Nanobody variants against a cyanobacterial monooxygenase

The target is an antibiotic biosynthesis monooxygenase from Cyanobacteriota, possibly one domain of the full protein. Its sequence is: MTEFMDFLRHKYAYVAIGEFKPGKFEEAKQLYAKAVSTYTQGFKGAYLLQQPNTDKGIAVIFWDDIDAMESNHSEAYAAILNEISHLFAKPPMTGFYDVCTEFPAPESVGVE

The binder is a 124-residue nanobody, starting from: AVQLQASGGGFVQPGGSLRLSCAASGFDLSRIRMGWFRQAPGKEREFVSYIIWQVGFTWYEDSVKGRFTISRDNSKNTVYLQMNSLRAEDTATYYCAAGDNLDPTSDFGPGAYWGQGTQVTVSS

Predicted starting complex, target first:
């Protein structure tokens, strides 16, 4: 019981919810991928979600802790973030979260 | 106690520059935004700029884009607003603020902390 909970580590998350200028979601997606590619120690995964047929999205980036997130500020990251900022139609809603519980899916057959 | 101290205001001619500072003490900056608002006489307070330090994200009101730059000291606890190409309509009391607000449109939300204002006057 407590043993398998010991395999799960608390993670820290940065969440951004926003809307890009008309037609800019694909460019934002490519820049997001570039930004994520600069991350090294303490990065624990990322998602970019899109509301279908819109320029609205949700970015979720997982980290070991706040220090890991701050230590991944490279000049390359900063330049990419600046490019992404120009693609937003309005300021995104953002927040920082503790990951309280995690429920990994079991391995499945077929579509992953 | 949480304190925000804004400074650097003054009198300047149109086209000039000023750098505002906001020193923060008494709270953990790791999960919050810091930013600037301004209020001209007879007008409502308006958003100017903010920075999310932990990710380096910045945002600017349209009327100041390309002229104003928000930044933070690497030693922490101080946020700056570099104001270039100043115009008469930039005349206002400038306030710094900090908060973990979820609505970025006008205020940093409930529980936001505000500093004392610093006057910026742009006239010949």
């Amino acid at each position: 019981m407590t043993e398998f909970m010991d395999f799960l580590r608390h993670k820290y998350a940065y969440v951004a919810i926003g809307e890009f200028k008309p037609g800019k979601f694909e460019e934002a997606k490519q820049l997001y991928a570039k930004a994520v590619s600069t991350y090294t120690q303490g990065f624990k995964g990322a998602y970019l979600l899109q509301q279908p047929n819109t320029d609205k999205g949700i970015a979720v980036i997982f980290w070991d802790d706040i220090d890991a997130m701050e230590s991944n500020h490279s000049e390359a990251y900063a330049a990419i973030l600046n490019e992404i900022s120009h693609l937003f139609a309005k300021p995104p809603m953002t927040g920082f979260y503790d990951v309280c519980t995690e429920f990994p899916a079991p391995e499945s057959v077929g579509v992953e | 106690a949480v304190q925000l101290q804004a400074s650097g205001g003054g009198f300047v001619q149109p086209g000039g520059s000023l750098r505002l500072s906001c020193a923060a003490s008494g709270f953990d900056l790791s999960r919050i935004r810091m930013g600037w608002f301004r209020q001209a006489p007879g007008k409502e307070r308006e958003f100017v700029s903010y920075i999310i330090w932990q990710v380096g994200f910045t945002w600017y009101e349209d009327s100041v884009k390309g002229r104003f730059t928000i930044s933070r000291d690497n030693s922490k606890n101080t946020v700056y607003l570099q104001m270039n190409s100043l115009r008469a309509e930039d005349t206002a009391t400038y306030y710094c603020a900090a908060g973990d607000n979820l609505d970025p449109t006008s205020d940093f939300g409930p529980g936001a902390y505000w500093g004392q204002g610093t006057q910026v006057t742009v006239s010949s």

Numbering runs sequentially along each chain. The target's site combines strand residues, including Tyr12, Tyr14 and Met93 through Asp98, with helical residues such as Ile66, Met69, Glu70 and Tyr77. Its loops contribute His73, Phe88 and Lys90 through Pro92.

All structures here are modeled, so read every effect on binding as a prediction, not a measurement. Each mutant is ranked against the reference, the best design so far, which is initially the starting nanobody.

Do I52Y and G56Q make this nanobody a better binder? No, a far worse one is predicted. In the reference's CDR2, Ile52 rests against target Thr94 and Phe96, while Gly56 grazes target His73 and Leu81. The mutant cannot be placed reliably on the target. Both side chains grow, so crowding is a possible cause.

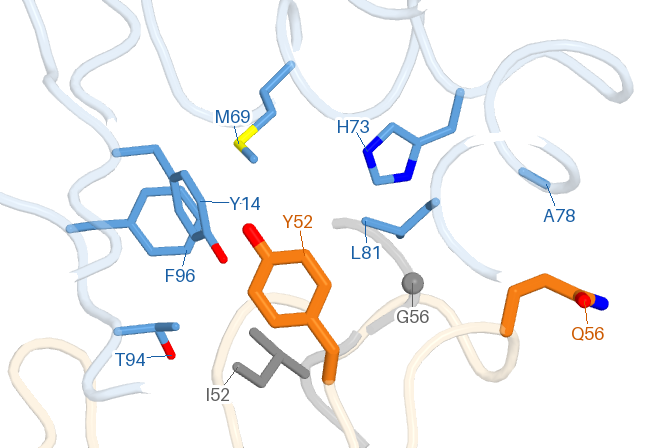
I52Y and G56Q near target Tyr14, His73, Leu81, Thr94 and Phe96, with old side chains gray, new ones orange and target residues blue. The close-ups each come from a single predicted structure, whose polar contacts are dashed; the text goes by what most predictions agree on, which may be fewer bonds.

Does L102S with P104V improve binding, or is it a liability? It improves predicted binding, and this mutant becomes the reference. In CDR3, Leu102 only brushes the target, while Pro104 lies against target Pro91, Pro92 and Met93. Neither replacement holds a steady contact. The benefit may be indirect, since binder Arg72 gains a hydrogen bond to target His73, and binder Asn74 to target Glu70.

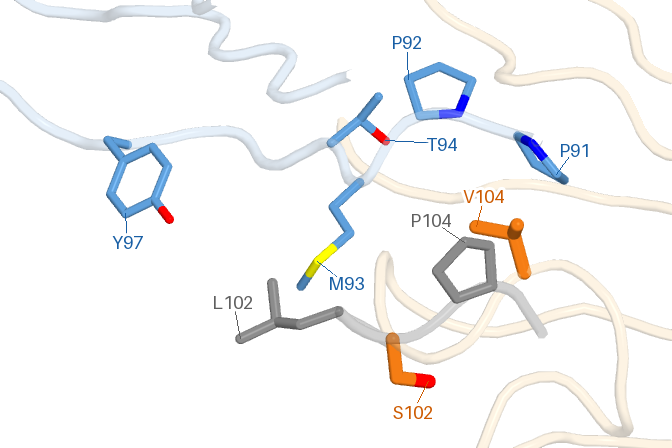
P104V and L102S with target Pro91 through Thr94 and Tyr97.

Does the R31V, F57V mutant represent an improvement? No, a large computed regression. Arg31 in CDR1 forms a salt bridge with target Asp98, and Phe57 in CDR2 nestles among target Leu81, Ser85, Phe88 and Pro92. Valine offers neither the charge nor the broad ring, which may be why no dependable binding arrangement emerges.

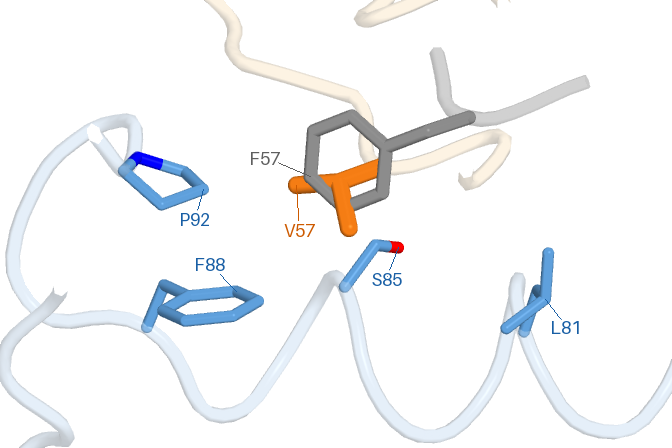
F57V with target Leu81, Ser85, Phe88 and Pro92.

After R31D and Y50W, does the nanobody bind more or less avidly? Far less avidly, the prediction suggests. Trp50 in CDR2 meets target Pro91 more fully than tyrosine does, but binder Asp31 loses the salt bridge and the packing against target Tyr12, Ile66 and Phe96. A negative charge probably suits the neighborhood of target Asp98 poorly.

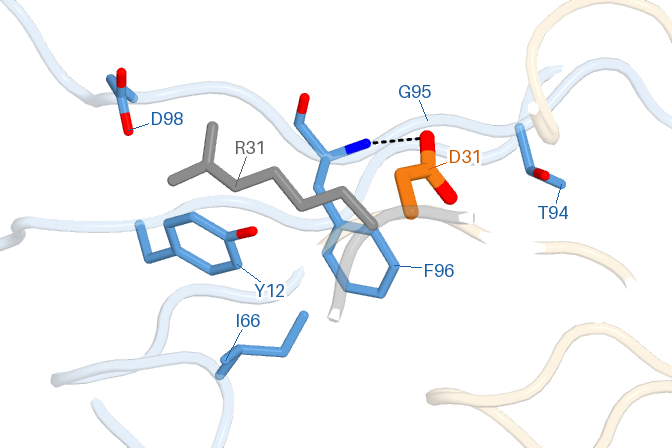
R31D with target Tyr12, Ile66, Phe96 and Asp98.

What do S30W and F57Y do to affinity? They lower predicted affinity sharply. Ser30 in CDR1 sits against target Ile66, and binder Phe57 occupies a largely nonpolar patch. Tryptophan's bulk or tyrosine's hydroxyl might fit badly, but the mutant's placement is too uncertain to tell.

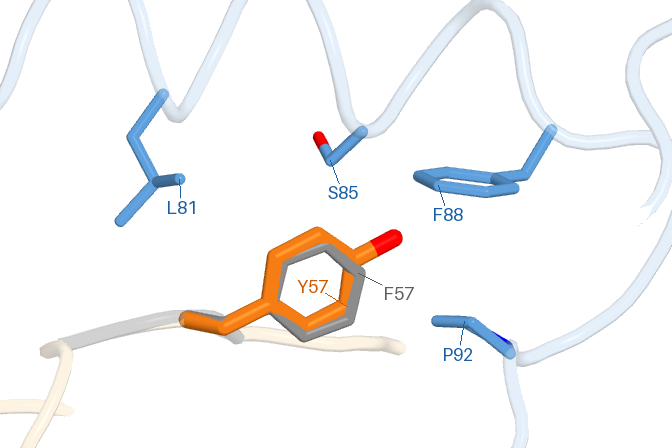
F57Y, laid onto the reference's pose, with target Leu81, Ser85, Phe88 and Pro92.

Could S30G and I52D weaken the interaction? Yes, they are expected to weaken it. Gly30 lets go of target Ile66, and Asp52 trades packing against target Thr94 and Phe96 for contact with Tyr14, including a hydrogen bond. Binder Arg31 also loses its salt bridge. The new bond apparently does not cover these losses.

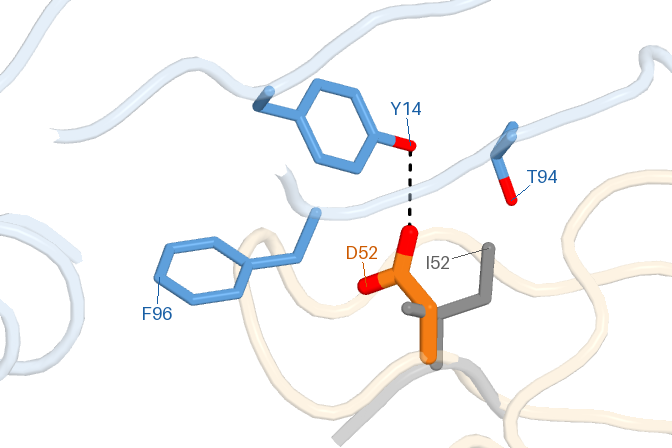
I52D with target Tyr14, Thr94 and Phe96.

Do R31Y and I52L make a better binder? No, a worse one, as modeled. Tyr31 retains contact with target Ile66 and Phe96 but loses Tyr12 and the bridge to Asp98. Leu52 keeps target Thr94 and exchanges Phe96 for Tyr14. A neutral ring seems to do only part of arginine's job, though leucine's different branching may also matter.

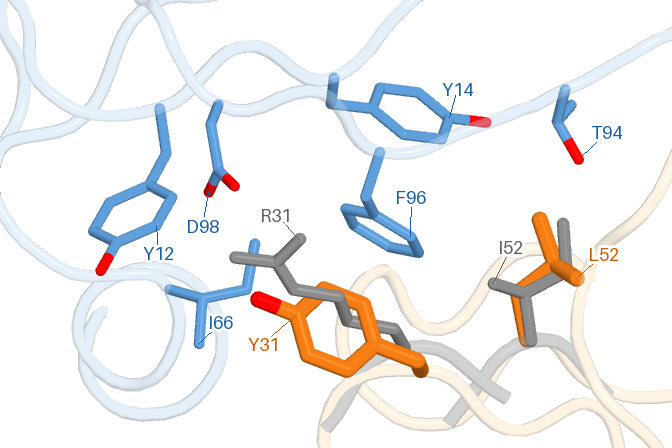
R31Y and I52L with target Tyr12, Tyr14, Ile66, Thr94, Phe96 and Asp98.

Does R31K with W59F help binding, or is it a liability? It is a serious predicted liability. Phe59 in CDR2 preserves tryptophan's contacts with target Phe88, Lys90 and Pro91, whereas Lys31 finds no lasting partner. Positive charge alone may be insufficient without arginine's reach and flat guanidinium group, although the smaller ring at 59 could share the blame.

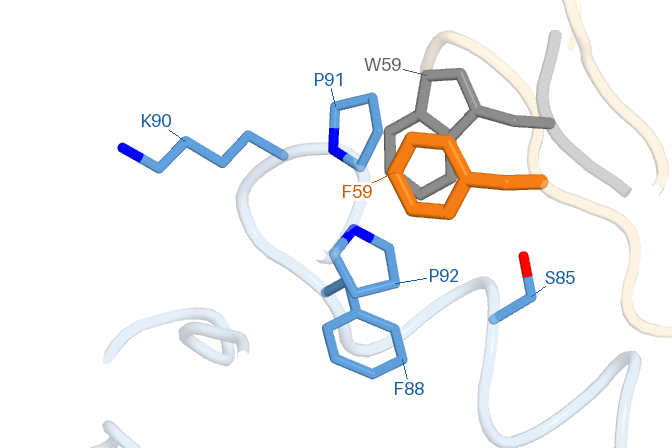
W59F with target Phe88, Lys90 and Pro91.

Is the V55T, N101Q mutant an improvement in binding? No, it is computed to be a major regression. Thr55 in CDR2 keeps valine's contacts with target Tyr14 and Phe96 and adds Met69, but its hydroxyl may be unwelcome among these hydrophobic neighbors. Gln101 in CDR3, like asparagine, hydrogen-bonds to target Thr94. Elsewhere, binder Gln54 loses its backbone bond to target His73.

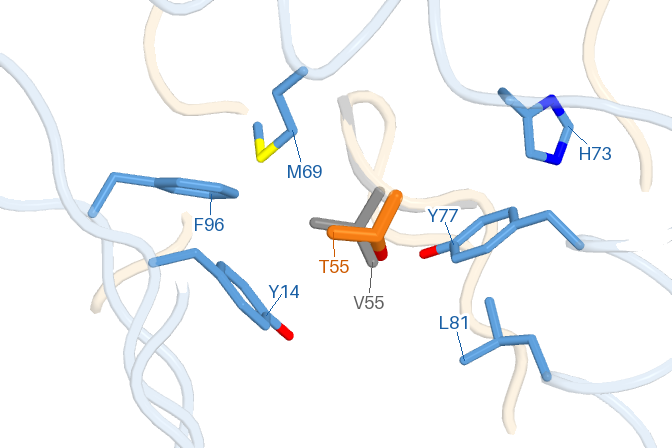
V55T with target Tyr14, Met69, Tyr77 and Phe96.

After V55M and V104L, is the target bound more or less avidly? More avidly, by prediction, and both edits pass into the new reference. Where Val104 has no steady partner, Leu104 reaches target Val15, Ile17, Met93, Thr94 and Tyr97. Met55 adds target Met69 while keeping valine's contacts. Longer nonpolar side chains plausibly fill both spots better, though their contributions cannot be separated.

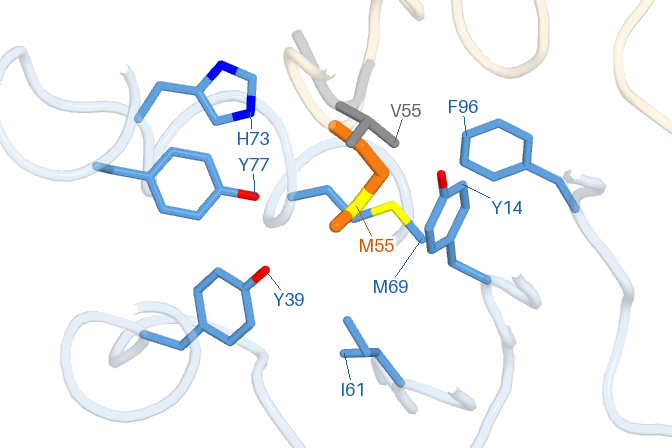
V55M with target Tyr14, Met69, His73, Tyr77 and Phe96.

What happens to affinity with G56N and T105I? Modeled affinity falls steeply. Asn56 only skims target His73 and Leu81, as glycine does. Ile105 in CDR3 loses threonine's backbone hydrogen bond with target Thr94, and binder Arg31 loses its salt bridge, suggesting that the whole nanobody shifts.

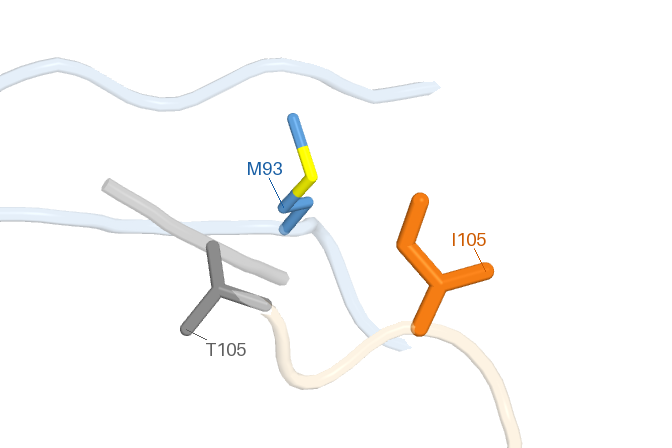
T105I near target Met93, with the old binder laid onto the new pose.

Could G56L and T105Y weaken the interaction? Yes, they are predicted to weaken it greatly. Tyr105 keeps the backbone bond with target Thr94. Leu56 now presses against target His73, while binder Met55 and Arg72 lose their hydrogen bonds to that histidine. A side chain at 56 may disturb the loop's close fit.

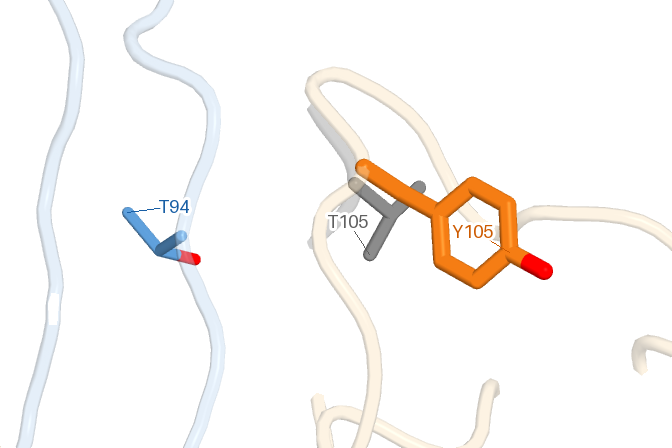
T105Y with target Thr94.

Do S102T and L104D yield a better binder? No, a much worse one is expected. Binder position 102 stays marginal, but Asp104 gives up all of leucine's packing, and CDR3 loses backbone bonds with target Thr94 and Phe96. The likely problem is the cost of burying a charge in a hydrophobic patch.

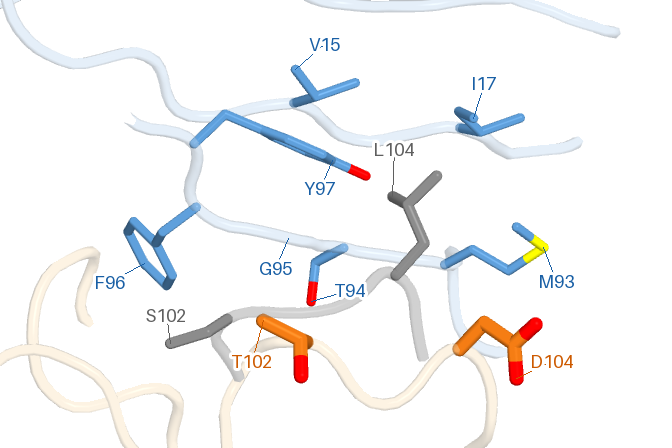
L104D and S102T with target Val15, Ile17 and Met93 through Tyr97.

Does M55I with N101D improve binding, or hinder it? It badly hinders predicted binding. Both new residues keep their predecessors' contacts, Ile55 around target Tyr14 and Met69, and Asp101 with target Thr94 and Phe96. Binder Thr58 loses a backbone bond to target Ser85, but the contacts hardly explain so large a drop.

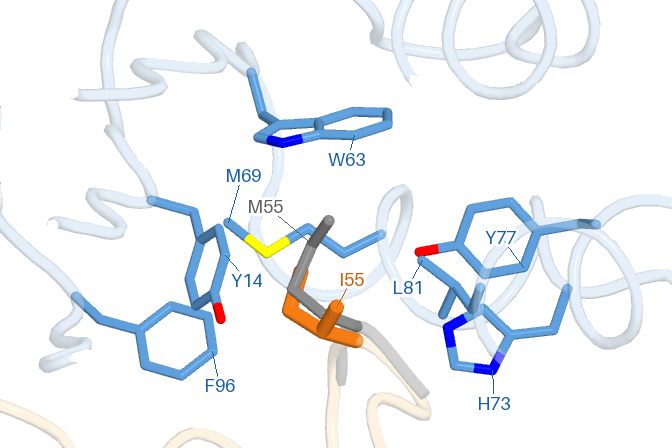
M55I with target Tyr14, Met69, His73, Tyr77 and Phe96.

Does the G56L, T105S mutant represent an improvement? No, a predicted regression. Ser105 preserves the backbone bond with target Thr94. Leu56 leans on target His73 and Tyr77, and binder Met55 again loses its bond to that histidine. The setback is milder than for G56L with T105Y, suggesting that serine is better tolerated than tyrosine at 105.

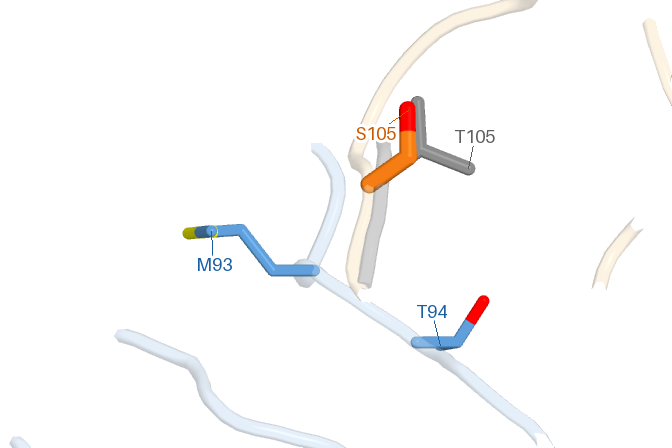
T105S with target Met93 and Thr94.

After Q54S and D103G, does the nanobody bind more or less avidly? More avidly, as computed, making this mutant the reference. In CDR3, Asp103 has only glancing contacts, whereas Gly103 forms a backbone hydrogen bond with target Phe96, perhaps helped by glycine's flexibility. Ser54 in CDR2 gives up glutamine's packing against target Met69 and Phe96 and its hydrogen bond to Glu70. It still touches that glutamate, now joined by binder Trp53, and keeps its backbone bond to target His73. Either edit could be responsible.

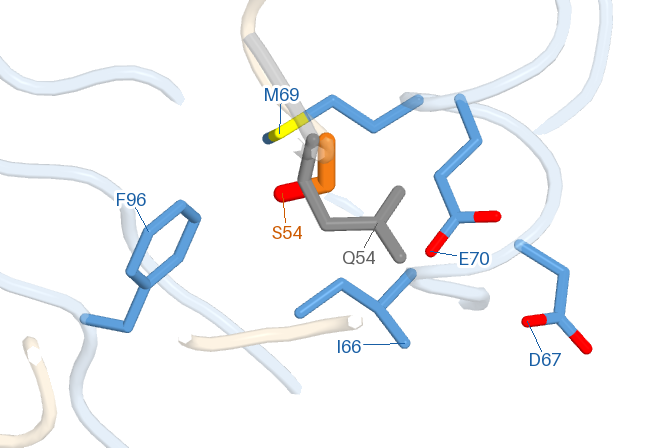
Q54S with target Ile66, Met69, Glu70 and Phe96.

What do G56V and F57P do to affinity? They greatly lower it, according to the prediction. In the reference, Gly56 bonds through its backbone to target His73, and Phe57 lies against target Ser85, Phe88 and Pro92. The mutant has no trustworthy placement. Added bulk beside a rigid proline could distort CDR2, and the aromatic ring is gone too.

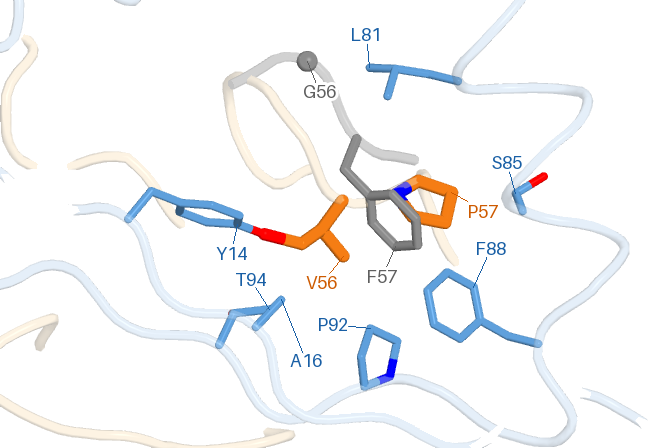
F57P and G56V with target Leu81, Ser85, Phe88 and Pro92.

The best design overall carries Q54S, V55M, L102S, D103G and P104L, the last by way of valine. It ranks far above the start, with a confidently modeled interface. Its sequence is: AVQLQASGGGFVQPGGSLRLSCAASGFDLSRIRMGWFRQAPGKEREFVSYIIWSMGFTWYEDSVKGRFTISRDNSKNTVYLQMNSLRAEDTATYYCAAGDNSGLTSDFGPGAYWGQGTQVTVSS

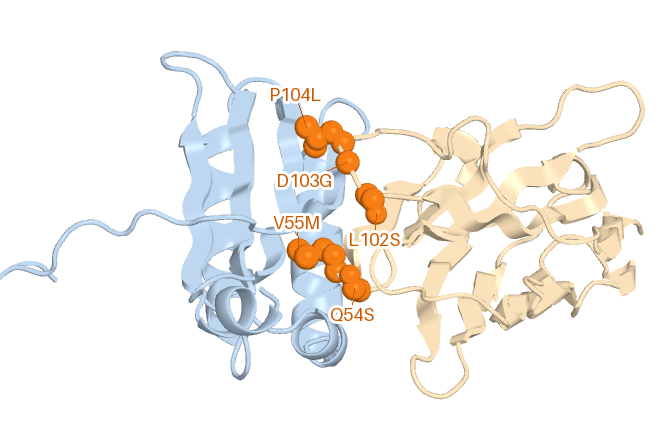
The final complex, with the target pale blue, the binder pale orange and side chains that differ from the start as orange spheres.

Against this target, the predictions favor arginine at binder position 31, bridging to target Asp98 and lying against Tyr12 and Phe96. In CDR2 they favor a hydrophobic face, with Ile52 and Met55 around target Tyr14, and aromatic Phe57 and Trp59 around target Phe88 and Pro92. Small Ser54 and Gly56 accompany backbone bonds to target His73. In CDR3 they favor Leu104 against target Val15, Ile17, Met93 and Tyr97, with binder Asn101, Gly103 and Thr105 pairing with the target backbone at Thr94 and Phe96.

Because the edits come in pairs, individual preferences remain inferences. The predictions argue against replacing binder Arg31 or Phe57, adding a side chain at 56, putting bulk at 105, or placing aspartate at 31, 52, 101 or 104.